Researcher: What is the target, and where does the binder sit on it?

Modeller: It is a bacterial YCII-related domain-containing protein. The site is mostly helical, with many alanines among polar side chains, and a 73-residue minibinder lays two helices against it. All structures and binding changes here are computed predictions, not laboratory measurements.

Researcher: The target sequence is: MVHFMLEITYTVPLEQIEPIVAEHRAFLQTGYDQGLLLMAGPQNPRIGGIVIARAASLAAIQAFFANDPYQSANVAEYRFVEFNPVKHQPWLEEWVTGNVE

The starting binder, our first working design, is: SERERRAALAKLEALIEQHERVMRKLERIYATARAEGNREGMRAARQAVPVSFRLNAARYRRIFAQLEEVERQ

Folding the sequences together gives this model.
């Protein structure tokens, strides 16, 4: 299992993002349902968002996010940062060491 | 109205472009995984294709329903 921080950066004004937010959040819910996502939220200032995720590989998480409404609408750029969560709160142990089926 | 039909056709054109963009991205992910011998990555890209089709099917149906409604006016 590989862990990622996704940095999403809007490439258009917020006025063009706002109509898509509901679809984007519905898409993210499918990622939570699959056990791929831990948390997500807008950056402050709101120039984009951050997602904490896991997957079998970079290709796997890229393939999942290819269907994100923000990507299909070409309104954001995605940076996938792989990291190893060597330090974490005890209550995140199942997330850090678990698997996605 | 002609305006309504033009709006529906513009939505259709945009949807086709968006769907094509997703498919090209999945193709690149698959090709990169193949070049690296990453069978799991190839499968992940392949399995994302039917997801893309499910997401877009309802959108296409809505647009064609709009065109049908305009044609009944």
């Amino acid at each position: 299992m590989v862990h990622f921080m996704l940095e999403i950066t809007y490439t258009v004004p917020l006025e063009q993002i706002e109509p898509i937010v509901a679809e984007h959040r519905a898409f993210l819910q499918t990622g939570y349902d699959q056990g791929l996502l831990l948390m997500a939220g807008p950056q402050n200032p709101r120039i984009g968002g951050i997602v904490i995720a896991r997957a079998a590989s970079l290709a796997a998480i890229q393939a999942f996010f290819a269907n994100d409404p923000y990507q299909s609408a070409n309104v954001a750029e995605y940076r996938f940062v792989e990291f190893n969560p060597v330090k974490h709160q005890p209550w995140l142990e199942e997330w850090v060491t678990g698997n996605v089926e | 109205s002609e305006r309504e039909r033009r709006a529906a056709l513009a939505k259709l054109e945009a949807l086709i472009e968006q769907h094509e963009r997703v498919m090209r991205k999945l193709e690149r992910i698959y090709a990169t995984a193949r070049a690296e011998g990453n069978r799991e990555g190839m499968r992940a890209a392949r399995q994302a294709v039917p997801v893309s089709f499910r997401l877009n099917a309802a959108r296409y149906r809505r647009i064609f329903a709009q065109l049908e409604e305009v044609e009944r006016q």

What would you expect S52→G in the binder to do to binding?

Modeller: Probably strengthen it, so it is carried forward. S52, on the second helix, hydrogen-bonds to target N67, whereas glycine only grazes that residue. Binder V22 meanwhile gains a contact with target A66. Removing the side chain may let the helices settle closer.

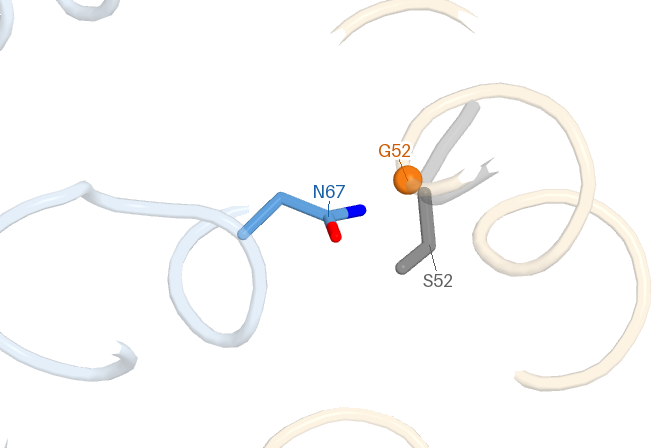
S52→G beside target N67, with the old side chain in gray, the new residue in orange and the target in blue. Only one of the repeated predictions is pictured each time, with dashes for its possible hydrogen bonds; the text follows the consensus of the predictions, so the two can differ.

Researcher: What is the expected outcome of E40→A relative to the working design?

Modeller: Binding is likely impaired. E40, on the second helix, rests against target A56 and hydrogen-bonds to target S57. Alanine, short and uncharged, keeps no lasting contact, so glutamate stays.

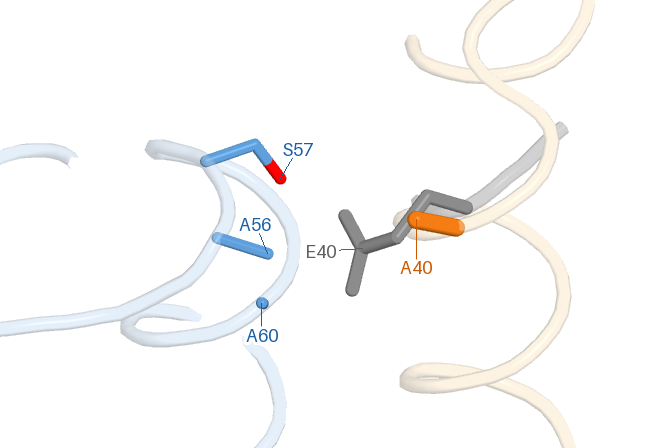
E40→A near target A56, S57 and A60.

Researcher: Where does the I29→Q variant land?

Modeller: Far below the working design in predicted binding. I29, on the first helix, lies against target A59 and Q62. With glutamine, the binder has no reliable placement, so its contacts are unknown. A polar amide is plausibly a poor substitute for a hydrophobic side chain on this patch.

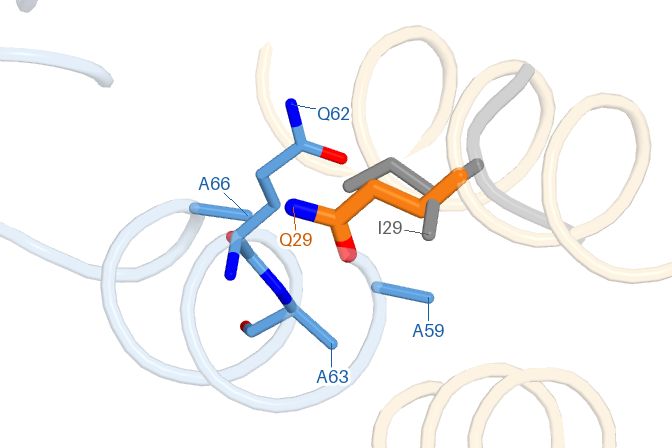
I29→Q laid onto the earlier design's pose, with target A59, Q62, A63 and A66.

Researcher: Should I worry about making K25→N and E40→V together?

Modeller: Yes, binding is predicted to worsen. K25, on the first helix, reaches target A66 and Q71 and hydrogen-bonds to the latter, while the shorter asparagine hardly meets either. V40 only brushes target A56 and loses the bond to S57. Binder N38 picks up a hydrogen bond to that serine, but binder V22 loses target A66. Either mutation could be responsible, and neither is kept.

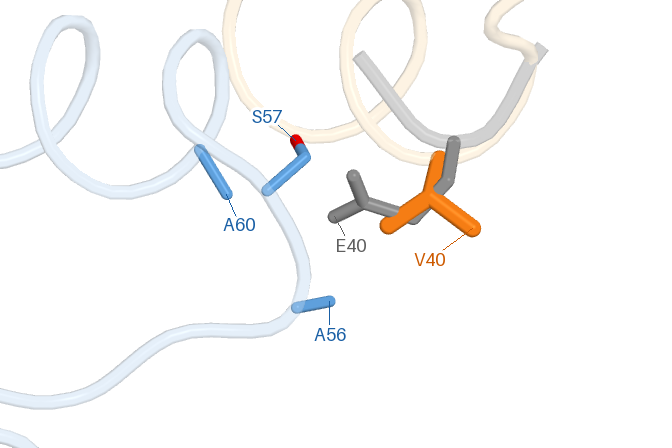
E40→V near target A56, S57 and A60.

Researcher: Does the A45→K variant bind more or less tightly than the working design?

Modeller: Much less tightly, by prediction. A45, on the second helix, only just reaches target A63, and the lysine variant yields no trustworthy complex. I infer that there is too little room for a long, charged side chain, even though alanine makes so little contact.

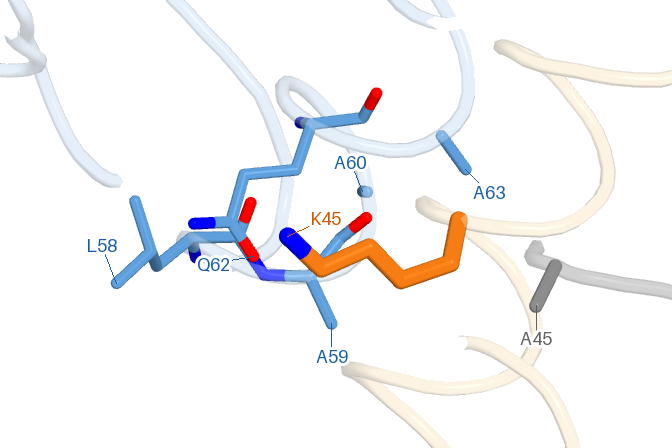
A45→K laid onto the earlier design's pose, with target A59, A60, Q62 and A63.

Researcher: What would you expect from E40→R?

Modeller: Probably much weaker binding. Arginine still lies against target A56 but gives up the hydrogen bond to S57, which binder N38 makes instead. Since some packing survives, the reversed charge or extra bulk may be the trouble.

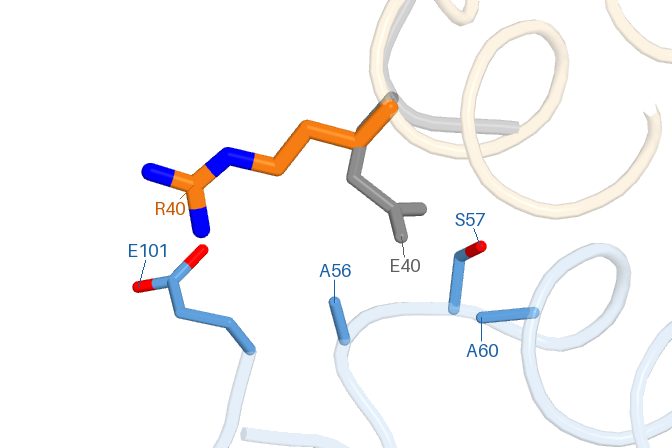
E40→R with target A56, S57, A60 and E101.

Researcher: Give me the expected outcome of L26→Y.

Modeller: Binding is likely to be severely impaired. L26, on the first helix, covers target A63 and A66, and with tyrosine the binder cannot be placed with confidence. Leucine suits those small methyl groups, whereas a large ring may hold the helices apart.

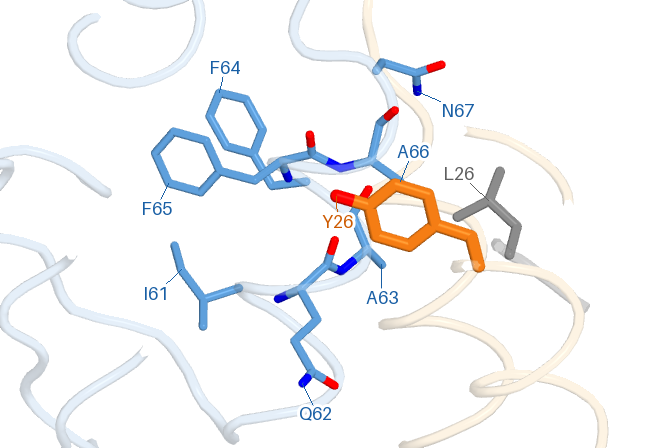
L26→Y laid onto the earlier design's pose, with target Q62, A63, A66 and N67.

Researcher: Where does E40→D fall against the working design?

Modeller: About on par in predicted binding, so E40 remains. The shorter aspartate only skims target A56, S57 and A60, and binder N38 bonds to S57. That bond also appears in the poorer valine and arginine variants, so it is not enough by itself. Keeping the negative charge may matter more than glutamate's exact contacts.

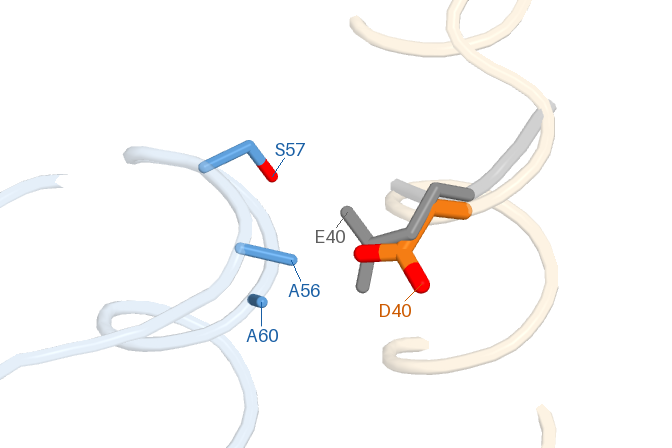
E40→D near target A56, S57 and A60.

Researcher: Is there reason to worry about A44→I with A48→Y?

Modeller: Yes, binding is predicted to worsen sharply. On the second helix, A44 sits against target A60, while A48 meets target A63 and has a backbone hydrogen bond with target N67. The double variant has no dependable bound arrangement. Crowding seems likely, but I cannot assign it to either mutation.

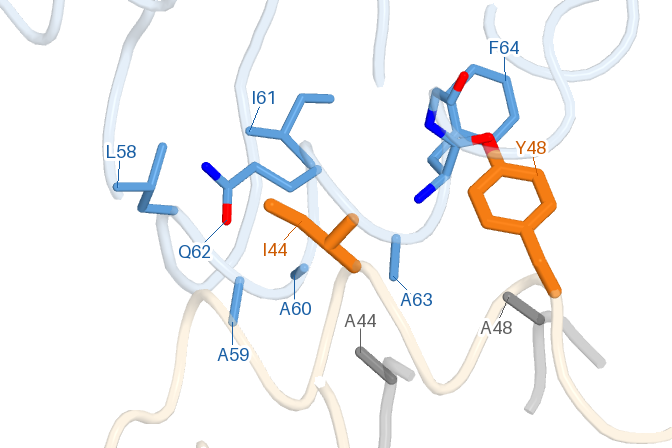
A44→I and A48→Y laid onto the earlier design's pose, with target residues including A60, A63 and F64.

Researcher: Does E40→P hold the target more or less tightly?

Modeller: Less tightly, as modelled. The contacts with target A56 and S57 go, and nothing steady replaces them. Proline lacks the acidic group and restricts the backbone, though the similar result with alanine suggests that losing glutamate is explanation enough.

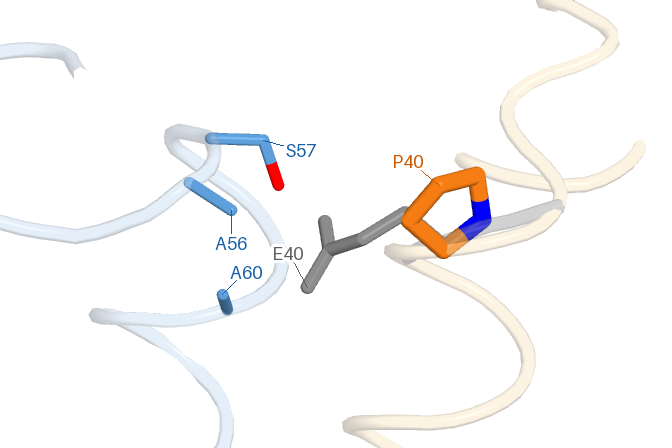
E40→P near target A56, S57 and A60.

Researcher: What do you expect G52→L to do?

Modeller: Probably weaken binding, so glycine stays. Both residues make only glancing contact with target N67, but with leucine, binder Q18 loses its contact with target A73. Bulk here may shift the binder, which would fit glycine also outperforming serine.

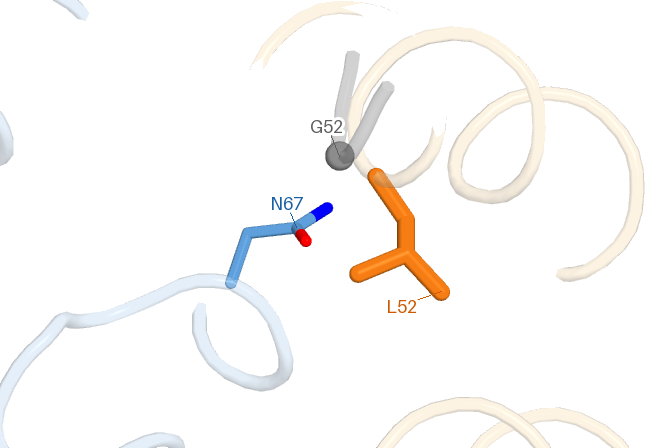
G52→L beside target N67.

Researcher: What is the expected outcome of A48→N together with Y60→H?

Modeller: Binding is likely improved, and both join the working design. N48 keeps alanine's contact with target A63 and the backbone hydrogen bond with target N67. Binder position 60, also on the second helix, has no steady target contact as either residue.

The differences lie elsewhere. Binder V51 now rests against target N67, binder G52 gains a backbone hydrogen bond with it, and binder R62 forms a salt bridge with target E23. Binder V22 loses target A66. The second helix seems to seat more fully, but neither mutation can be credited alone.

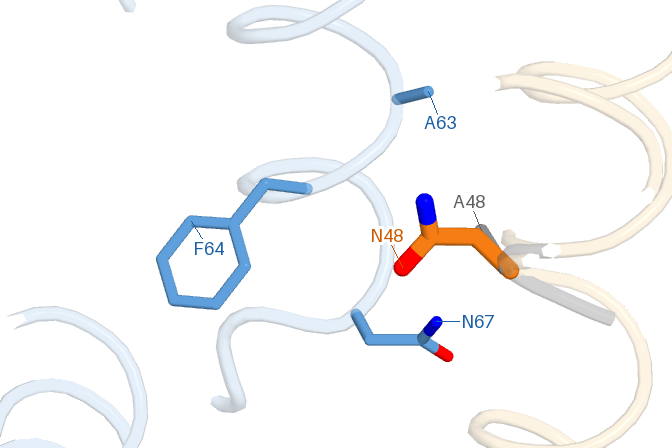
A48→N with target A63, F64 and N67.

Researcher: Where does N38→H land relative to that design?

Modeller: Far below it, by prediction. N38 lies in the binder's loop, in faint contact with target S57 and A59, and the histidine variant has no credible placement. The ring may fit poorly in this turn, but such light contacts do not explain so large a drop.

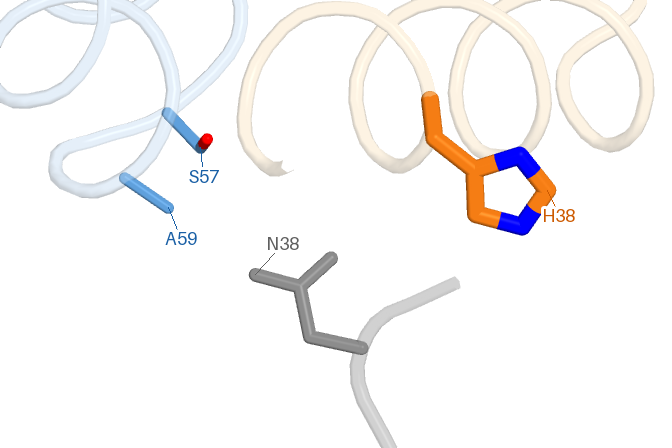
N38→H laid onto the earlier design's pose, with target S57 and A59.

Researcher: Should N48→L concern me?

Modeller: Yes, predicted binding is much worse. Where asparagine meets target A63 and N67, leucine leaves the whole complex uncertain. The two are similar in size, and alanine is tolerated, so leucine's bulkier fork may not fit where a methyl group or a flat, polar amide does.

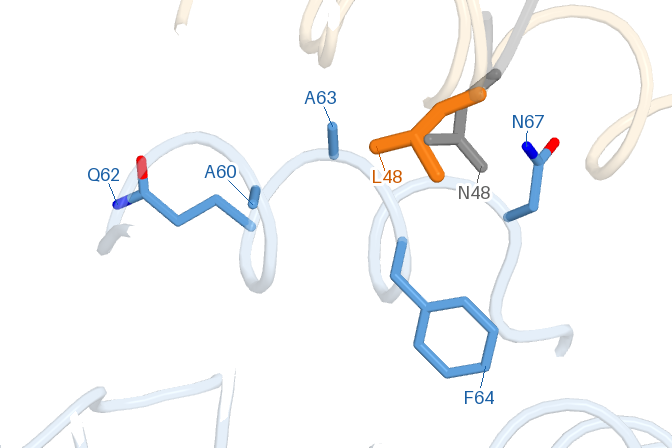
N48→L laid onto the earlier design's pose, with target A60, A63, F64 and N67.

Researcher: Does the I16→P variant bind more or less tightly?

Modeller: More tightly, according to the prediction, and it is kept. Position 16, on the first helix, has no persistent target contact before or after, so the contacts do not explain the gain. Proline usually bends or breaks a helix, and I would draw no general rule from this.

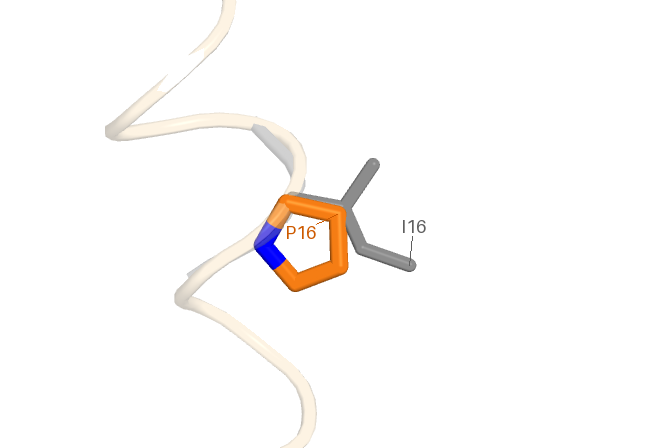
I16→P, with no target residue close enough to be drawn.

Researcher: What would you expect E40→I to do?

Modeller: Probably weaken binding greatly, so glutamate is retained. E40 still engages target A56 and S57, but with isoleucine the binder finds no convincing position. Isoleucine has neither a charge nor a hydrogen-bonding side chain, consistent with a preference for an acid here.

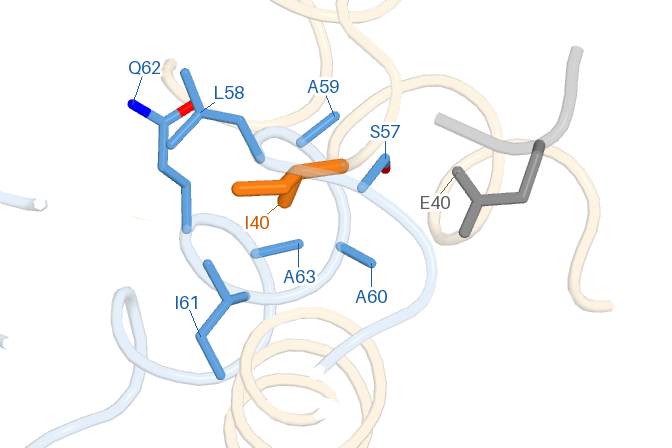
E40→I laid onto the earlier design's pose, with target residues including S57, A59 and A60.

Researcher: Which design is best overall?

Modeller: The one carrying I16→P, A48→N, S52→G and Y60→H. Its predicted binding is far better than the starting binder's, and its interface is modelled with confidence.

Its sequence is: SERERRAALAKLEALPEQHERVMRKLERIYATARAEGNREGMRAARQNVPVGFRLNAARHRRIFAQLEEVERQ

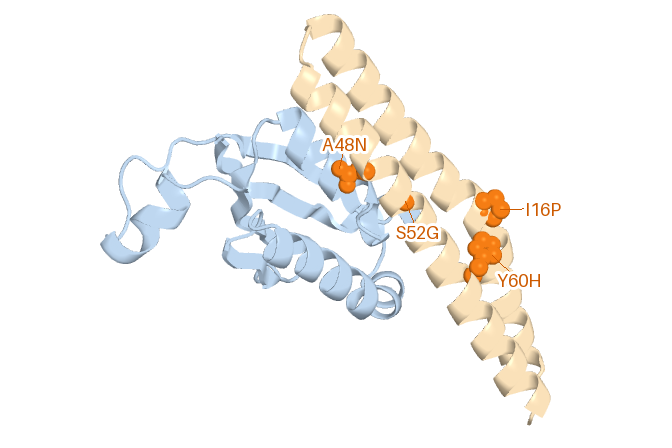
The whole final complex, with the target in pale blue, the binder in pale orange and the side chains that differ from the start as orange spheres.

Researcher: What does this target want from a binder?

Modeller: The predictions favor a close fit over the target's alanine-rich helix, edged with polar contacts. On the binder's first helix, that means aliphatic L26 and I29 covering target A59, Q62, A63 and A66. Binder Q18, R21, V22 and K25 engage the target around Q71 to N74, though no variant changes any of them alone.

On the second helix, the predictions favor an acid at 40 beside target A56 and S57, and glycine at 52, where the binder's V51 and L55 also meet target N67. They favor keeping alanine at 45 and perhaps 44, with asparagine or alanine at 48. Binder R59 and R62 pair with target E23. P16 and H60 belong to the best design without a clear role at the interface.

The changes to avoid, by prediction, are a large ring at 26, a polar replacement at 29, histidine at 38, a neutral or positive residue at 40, and bulky side chains along the close-fitting face formed by 44, 45, 48 and 52.